The target was a bacterial virulence factor domain-containing protein: MAELTVIRWRDIPAQVTAKEGRTTARRLLPDRFQEAIDEAALRAGLFGTDDYLAEWQRDTKPCGDDLEAAVEEEATRIDTAYPVDVLETLARAGGLREGTPA

The starting binder was a 125-residue nanobody (VHH): QLQLQESGPGLVKPSETLSLTCTVSGGPVIARMVRTGWIRQPPGKGLEWIGHISHTGKTFYNPSLENRVTISVDTSKNQFSLKLSSVTAADTAVYYCARVVLTFRGDTVSESEYRGQGTLVTVSS

Predicted complex (target, then binder):
């Protein structure tokens, strides 16, 4: 069964991967996403520490058999859902959405 | 072999600008997923990440220092630099240049950090 994974640092997405058996597709998100992660990690005091690596997370769900279409659709959805102002707010909050428990 | 070498004065007077250069050999100073920047360790304290520059040329600075720090890159010499203005005795530290590479393997993320030997910069009259 094909599965789609979004890799994120705290609440900021970085990459979309889809996989079925040995077949994979992937898409890095636009540069602004990793830039937001860099800012968030520095503001949280985590950049360059083991705790920074510990904050990488994965969200996995089923997807259709066309792996390339699945990653493209999800990357487009994320790109639309995270305009620059949303990413700037997340970055200033250390990568945590408002109301996220500690 | 990837190597980083700091160079610059070891003594800086208060109110002046601390200036260091890092020369990188064995790898490019600019590449996607590569972060090059500076760390310092004041005497008796932990490491403090000063800031870095990404492949797009955007700089990311520790908020406690951001109005005094400039990091820049000279790709023709494969070097990057630190300028820290208006120094005080609190800026005395060992300064390290660093190169961090993030690697995505499928859905796994890993990080490699390369650091120079470090150079002591003393702020004193």
């Amino acid at each position: 069964m094909a599965e789609l994974t979004v890799i994120r640092w705290r609440d900021i997405p970085a990459q979309v991967t889809a996989k079925e058996g040995r077949t994979t597709a992937r898409r890095l998100l636009p540069d602004r996403f990793q830039e937001a992660i860099d800012e968030a990690a520095l503001r949280a005091g985590l950049f360059g520490t083991d705790d920074y690596l510990a904050e990488w997370q994965r969200d996995t769900k089923p997807c259709g058999d066309d792996l390339e279409a699945a990653v493209e659709e999800e990357a487009t959805r994320i790109d639309t859902a995270y305009p620059v102002d949303v990413l700037e707010t997340l970055a200033r909050a250390g990568g945590l959405r408002e109301g996220t428990p500690a | 072999q990837l190597q980083l070498q700091e160079s610059g004065p070891g003594l800086v007077k208060p109110s002046e600008t601390l200036s260091l250069t890092c020369t990188v050999s064995g790898g490019p100073v600019i590449a996607r997923m590569v972060r090059t920047g500076w760390i310092r360790q004041p005497p008796g304290k932990g490491l403090e990440w000063i800031g870095h520059i990404s492949h797009t040329g955007k700089t990311f600075y520790n908020p406690s220092l951001e109005n005094r720090v400039t990091i820049s890159v000279d790709t023709s010499k494969n070097q990057f630099s630190l300028k820290l203005s208006s120094v005080t005795a609190a800026d005395t530290a060992v300064y390290y240049c660093a190169r961090v590479v993030l690697t995505f393997r499928g859905d796994t993320v890993s990080e490699s950090e390369y650091r120079g030997q470090g150079t002591l910069v003393t702020v004193s009259s």

Residues are numbered sequentially along each chain, not by an antibody scheme. The site combined a helical face with neighbouring strands. The binder's CDR1 and CDR2 loops met an acidic row formed by target Asp31, Glu35, Asp38 and Glu39, while framework Trp49 lay against target Leu42 and Phe47. CDR3 covered a more hydrophobic patch that included target Ile7, Ala14, Tyr52, Leu53 and Trp56. All structures and binding effects described here were computed, not measured.

## Trial 1

The variant carrying Thr56→Val and Phe60→Ile, both in CDR2, was predicted to bind far more weakly than the parent sequence, meaning the best design so far. Thr56 had hydrogen-bonded to target Glu35 and rested against Asp31. Valine, similar in shape but lacking the hydroxyl, only grazed them. Ile60 kept target Asp38 and Glu39 but exchanged Glu35 for Leu42. Both changes loosened contact with Glu35, a plausible cause of the loss, and neither was kept.

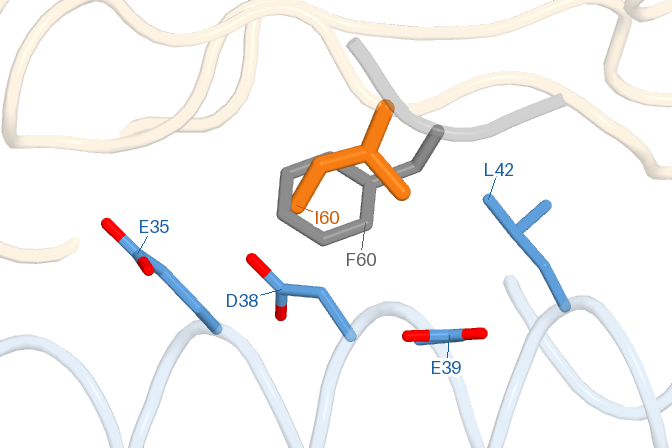
Phe60→Ile beside target Glu35, Asp38, Glu39 and Leu42, with the old side chain gray, the new one orange and target residues blue. Each close-up shows one of several predicted models, with close polar atoms joined by dashes; only those that persist from model to model count as bonds in the text.

## Trial 2

Predicted affinity after Tyr61→Phe and Glu111→Asp stood about level with that of the parent sequence, which was retained. Either ring at CDR2 position 61 merely brushed target Leu42. In CDR3, the shorter Asp111 kept target Leu53 but lost Tyr52, apparently at little cost.

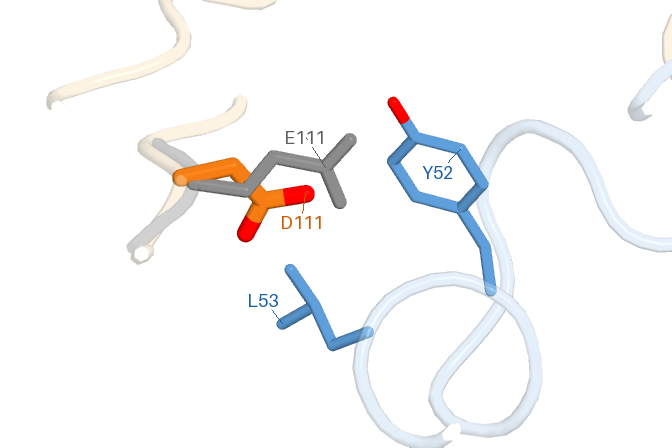
Glu111→Asp beside target Tyr52 and Leu53.

## Trial 3

With Tyr61→Asp and Leu102→Glu, the binder was modelled as looser than the parent sequence. Position 61 stayed peripheral. In CDR3, Leu102 had packed against target Tyr52, whereas Glu102 hydrogen-bonded to Tyr52 and Gln34. Binder Arg35 also gained a bond to Tyr52. These bonds may not have repaid the cost of desolvating a carboxylate and adding negative charge near an acidic site. The pair was dropped.

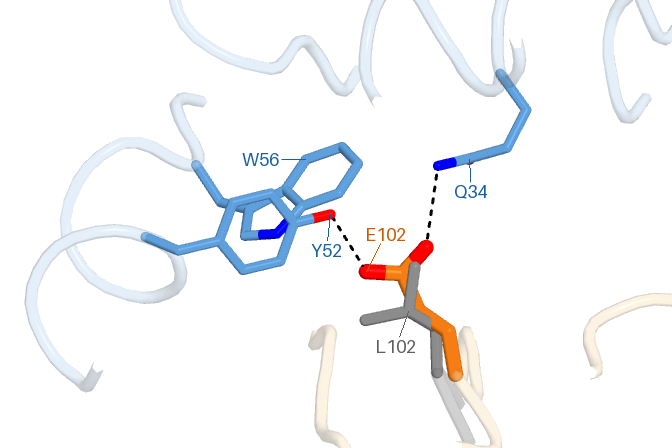
Leu102→Glu with target Gln34, Tyr52 and Trp56.

## Trial 4

The computed outcome of Val109→Leu and Ser110→Phe in CDR3 was a large loss of binding. Leu109 touched target Trp56 as valine had, but Phe110 found no stable partner where serine had skimmed Leu53. Binder Arg32, Thr56 and Phe104 also lost their packing against target Leu28, Asp31 and Ala14, respectively, suggesting that the added bulk disturbed the wider fit. Both changes were discarded.

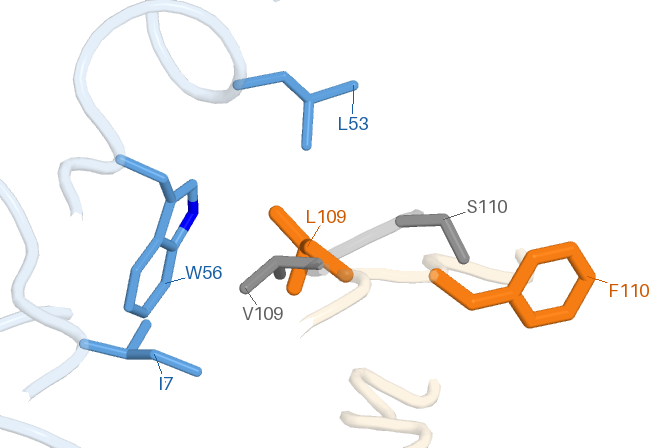
Val109→Leu and Ser110→Phe near target Ile7, Leu53 and Trp56.

## Trial 5

Met33→Gly in CDR1 was predicted to improve binding. Neither residue made a lasting target contact. Nearby, binder Arg35 gained packing against target Gln34, while binder Arg32 lost it against Leu28. Glycine may have let the loop settle differently, but the contacts did not clearly explain the gain. The change entered the parent sequence.

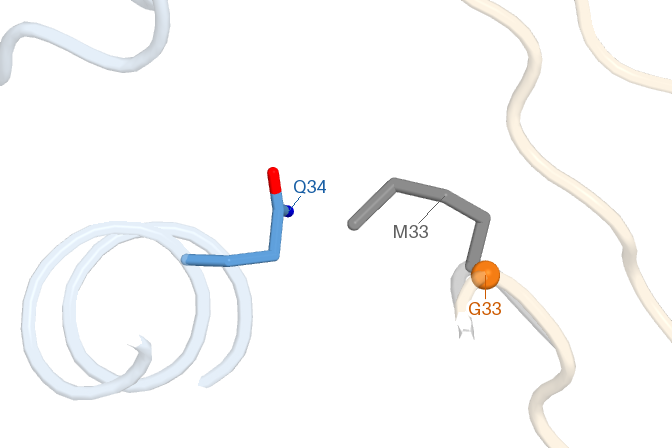
Met33→Gly shown with target Gln34.

## Trial 6

The expected effect of Ser54→Leu and Gly106→Pro on affinity was beneficial. In CDR2, Ser54 had lacked a steady partner, whereas the longer leucine lay against target Gln34 and Glu35. In CDR3, Pro106 gave up glycine's backbone hydrogen bond to target Gln15 and lightly touched Lys19 and Arg58.

Binder Arg32 gained a hydrogen bond to the target Leu29 backbone, and binder Arg35 moved from Gln34 to Tyr52, although binder His52 lost some packing. New leucine packing and a stiffer CDR3 could each have helped. Both changes were carried forward.

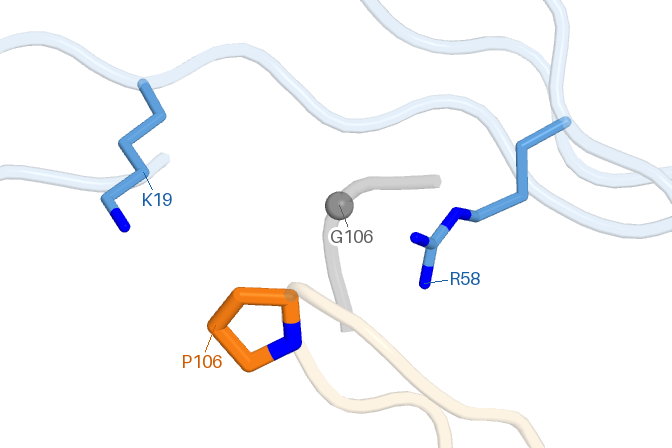
Gly106→Pro near target Lys19 and Arg58, with the old binder laid onto the new pose.

## Trial 7

The variant combining Arg35→Lys, Leu102→Phe and Val109→Pro was predicted to bind better. In CDR1, Lys35 preserved the salt bridge to target Asp38 and the hydrogen bond to Tyr52, without arginine's packing against Phe47 and Tyr52. Leu102 had by now only skirted target Tyr52 and Trp56, but the larger phenyl ring engaged Ala14, Leu28 and Trp56, a nonpolar surface suited to it.

Pro109 left target Ile7 and Trp56, while binder Ser110 met Trp56 and binder Thr108 formed a backbone hydrogen bond to target Arg58. All three changes joined the parent sequence, their individual contributions unresolved.

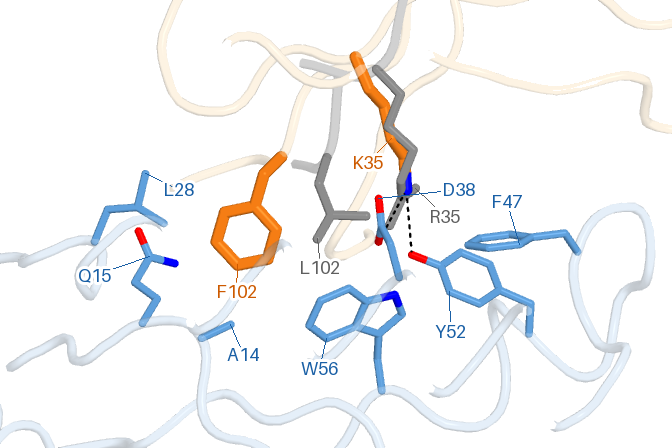
Arg35→Lys and Leu102→Phe with target Ala14, Leu28, Asp38, Tyr52 and Trp56.

## Trial 8

Modelled affinity after Thr103→Ser and Pro106→Gly fell below that of the parent sequence. These CDR3 positions lost their backbone hydrogen bonds to target Gln15 and Arg58, respectively. Binder Thr108 also released Arg58, and binder Phe102 left Ala14 and Leu28. Both replacements allow more backbone freedom, which may have unsettled the loop. Neither was adopted.

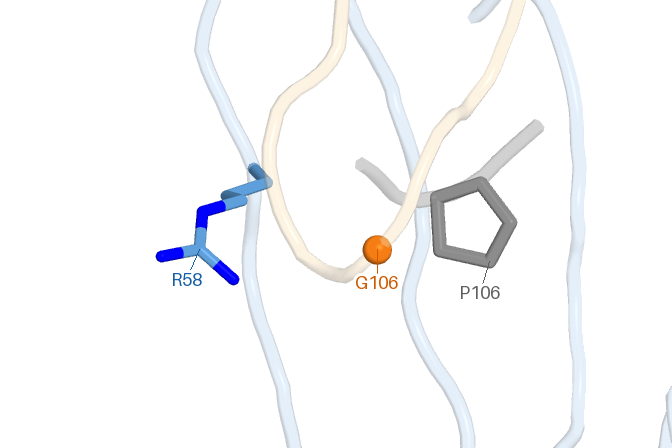
Pro106→Gly beside target Arg58.

## Trial 9

With Arg32→Phe and Ser110→Trp, the binder was expected to be much looser. In CDR1, Phe32 still touched target Leu28 but could supply neither arginine's salt bridge to Asp31 nor its hydrogen bond to the Leu29 backbone. Trp110 lost serine's contact with target Trp56, and binder Phe102 again left Ala14 and Leu28. As in trial 4, a large ring at position 110 may have fitted poorly, although it was not tested alone. The parent sequence stood.

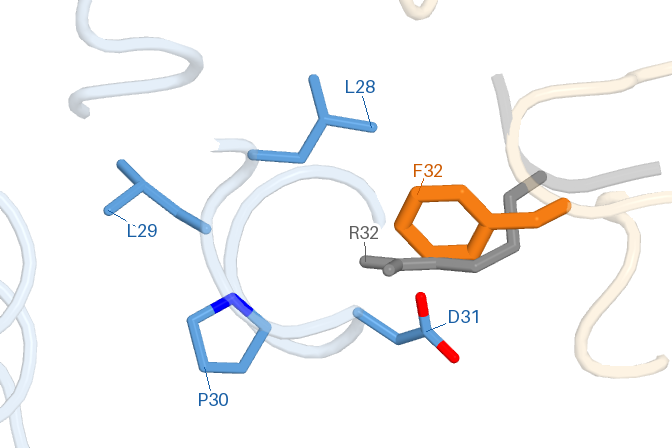
Arg32→Phe with target Leu28, Leu29, Pro30 and Asp31.

## Trial 10

The predicted outcome of Leu54→Asn, Phe60→Thr and Thr103→Ser was a large loss of binding. Leu54 and Phe60 had covered target Gln34, Glu35, Asp38 and Glu39, and Thr103 had made a backbone bond to Gln15. The variant could not be placed reliably on the target, so its contacts were unknown. Making two hydrophobic CDR2 residues polar may have removed needed packing. The changes were set aside.

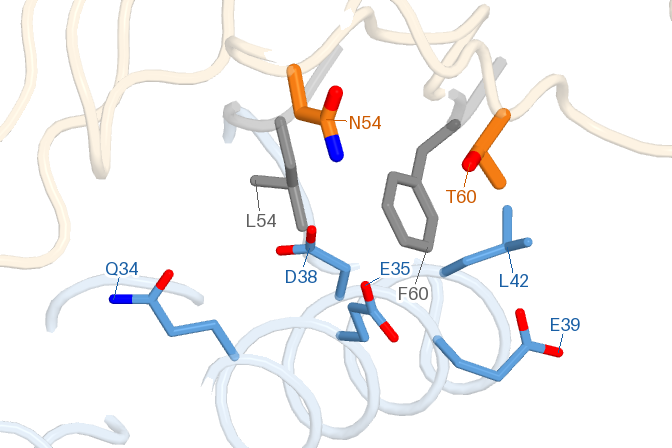
Phe60→Thr and Leu54→Asn with target Gln34, Glu35, Asp38, Glu39 and Leu42.

## Trial 11

Together, Arg32→Glu, Lys35→Tyr and Ser110→Trp were predicted to impair binding severely. They removed the positive charges paired with target Asp31 and Asp38 and put bulk where serine had met Trp56. No dependable binding arrangement emerged from which to separate these effects, and the parent sequence was retained.

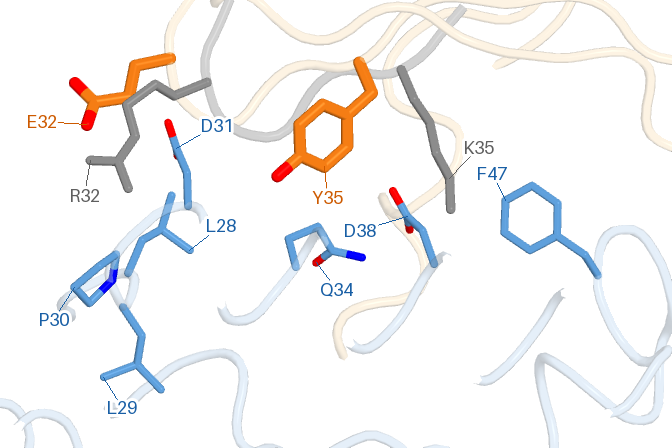
Lys35→Tyr and Arg32→Glu with target Leu28, Asp31, Gln34, Asp38 and Phe47.

## Trial 12

The expected effect of Phe102→Tyr and Thr103→Ile on affinity was negligible. The more polar Tyr102 left target Ala14, Leu28 and Trp56 for Gln34. Ile103 took over Leu28, and the backbone bond to target Gln15 passed from binder position 103 to Phe104. CDR3 thus appeared to compensate by redistributing its contacts. The pair was not carried forward.

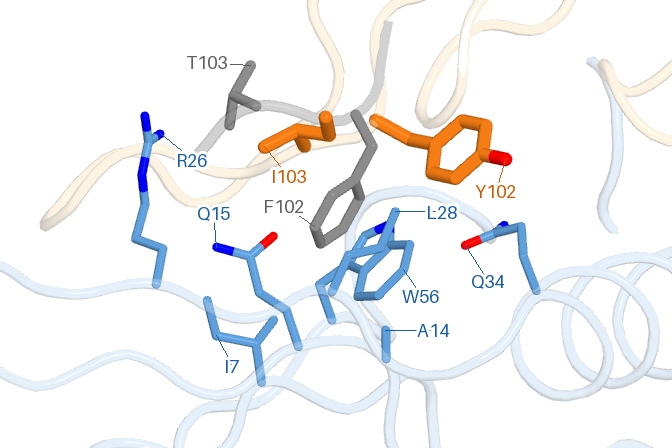
Phe102→Tyr and Thr103→Ile with target Ala14, Gln15, Leu28, Gln34 and Trp56.

## Trial 13

The variant with Arg32→Glu, Lys35→Arg and Glu111→Tyr was computed to bind less well. Glu32 kept target Leu28 but placed a like charge near Asp31. Arg35 retained the salt bridge to target Asp38 while hydrogen-bonding to Gln34 instead of Tyr52. Tyr111 lay against target Leu53, abandoning glutamate's contacts with Tyr52 and Trp56, and binder Phe102 lost Ala14 and Leu28. The two missing hydrogen bonds to Tyr52 may have contributed. No change was kept.

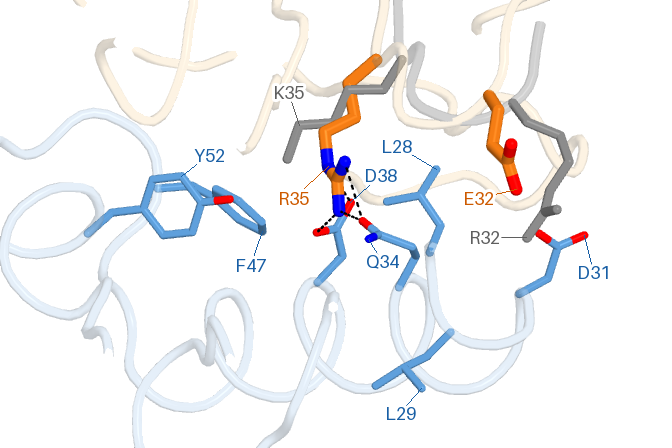
Lys35→Arg and Arg32→Glu with target Leu28, Asp31, Gln34, Asp38 and Tyr52.

## Trial 14

Predicted affinity after Phe104→Tyr, Thr108→Val and Glu111→Asp stood below that of the parent sequence, which remained in place. Tyr104 kept target Gln15 but lost Arg26 and Leu28. Val108 lost the backbone bond to target Arg58, and Asp111 no longer reached Tyr52 or Trp56. Binder Phe102 and Ser110 also shed contacts. Asp111 had been tolerated in trial 2, so either the other changes were responsible or glutamate's length mattered more in the rearranged CDR3.

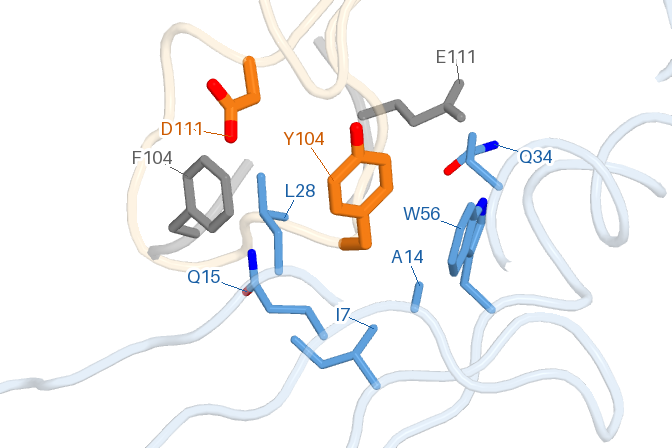
Phe104→Tyr and Glu111→Asp near target Ala14, Gln15, Leu28 and Trp56, with the old binder laid onto the new pose.

## Trial 15

With Leu54→Ser alone, the binder was modelled as far looser. Leucine had packed against target Gln34 and Glu35, and without it no trustworthy complex was obtained. This reversal isolated position 54 and suggested that its nonpolar packing had become an anchor. Earlier designs had docked with serine there, so the dependence probably reflected the surrounding sequence. Leucine stayed.

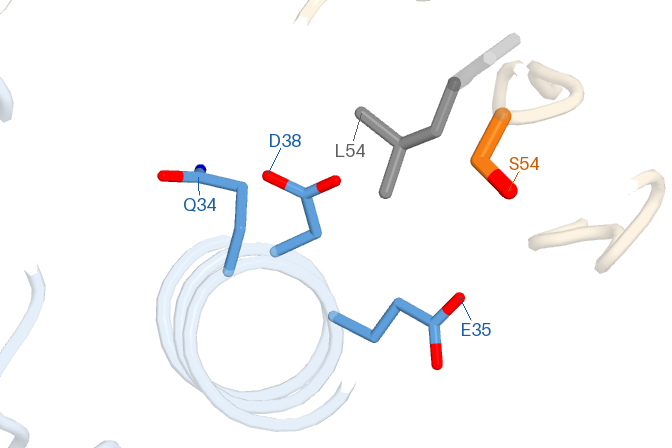
Leu54→Ser beside target Gln34, Glu35 and Asp38.

## Trial 16

The computed outcome of Phe60→Tyr and Pro106→Gly was a loss of binding. Tyr60 kept target Asp38 and Glu39, adding Leu42 and a hydrogen bond to the Glu35 backbone. Binder positions 106 and 108 lost their backbone bonds to target Arg58, although binder Asp107 gained one, and Phe102 left target Ala14 and Leu28. The resemblance to trial 8 pointed to the missing proline without proving it responsible. Both changes were dropped.

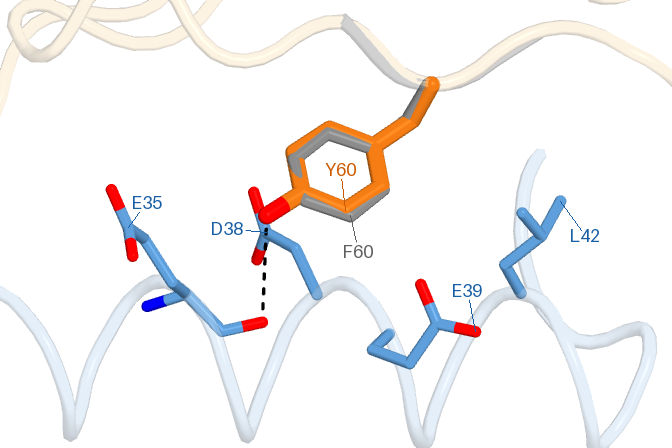
Phe60→Tyr with target Glu35, Asp38, Glu39 and Leu42.

## Trial 17

Arg32→Glu with Phe102→Leu was predicted to make little difference to binding. Glu32 kept target Leu28 but lost the bond to Leu29 and faced Asp31 with a like charge. Leu102 held target Leu28 and Trp56, losing only Ala14. The contacts did not explain why the charge reversal was tolerated, but the result suggested that the Asp31 salt bridge was dispensable. The parent sequence was unchanged.

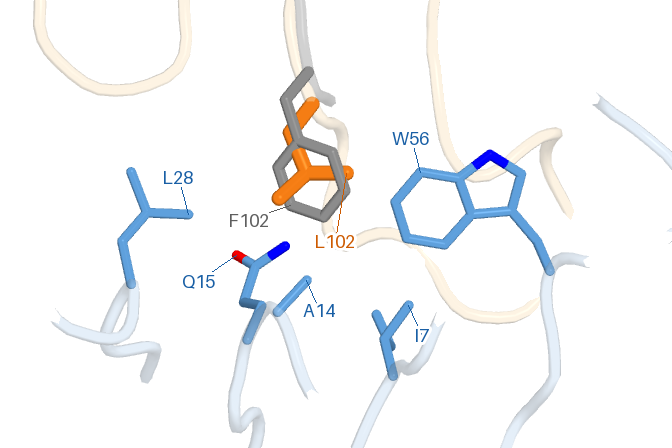
Phe102→Leu with target Ile7, Ala14, Gln15, Leu28 and Trp56.

## Final design and target preferences

The best design was the one from trial 7: QLQLQESGPGLVKPSETLSLTCTVSGGPVIARGVKTGWIRQPPGKGLEWIGHILHTGKTFYNPSLENRVTISVDTSKNQFSLKLSSVTAADTAVYYCARVVFTFRPDTPSESEYRGQGTLVTVSS

It carried Met33→Gly, Arg35→Lys, Ser54→Leu, Leu102→Phe, Gly106→Pro and Val109→Pro. Its interface was modelled with confidence, and it was predicted to bind far better than the starting nanobody.

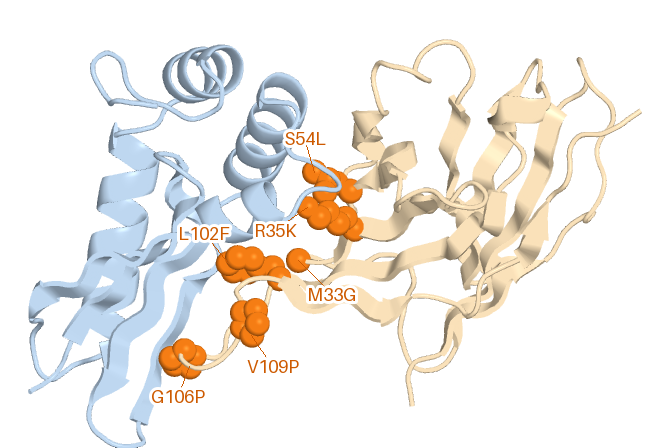
The final complex, with the target pale blue, the binder pale orange and side chains that differ from the start as orange spheres.

Along the acidic helix, the predictions favored hydrophobic packing alongside polar partners. Binder Leu54 against target Gln34 and Glu35 had the clearest support, and Gly33 helped without a steady contact. Evidence from combined changes supported keeping the hydroxyl of binder Thr56, the ring of Phe60 and a positive residue at position 35 facing target Asp38. The charge of binder Arg32 appeared less important.

In CDR3, the predictions favored Pro106 near target Arg58, Phe104 against the strands, a small residue at 110 and Glu111 reaching target Tyr52. Position 102 accepted phenylalanine, leucine or tyrosine, given suitable accompanying changes. The predictions argued against serine at 54 and, from combined changes only, against glutamate at 102, a return to glycine at 106 and large aromatic residues at 110.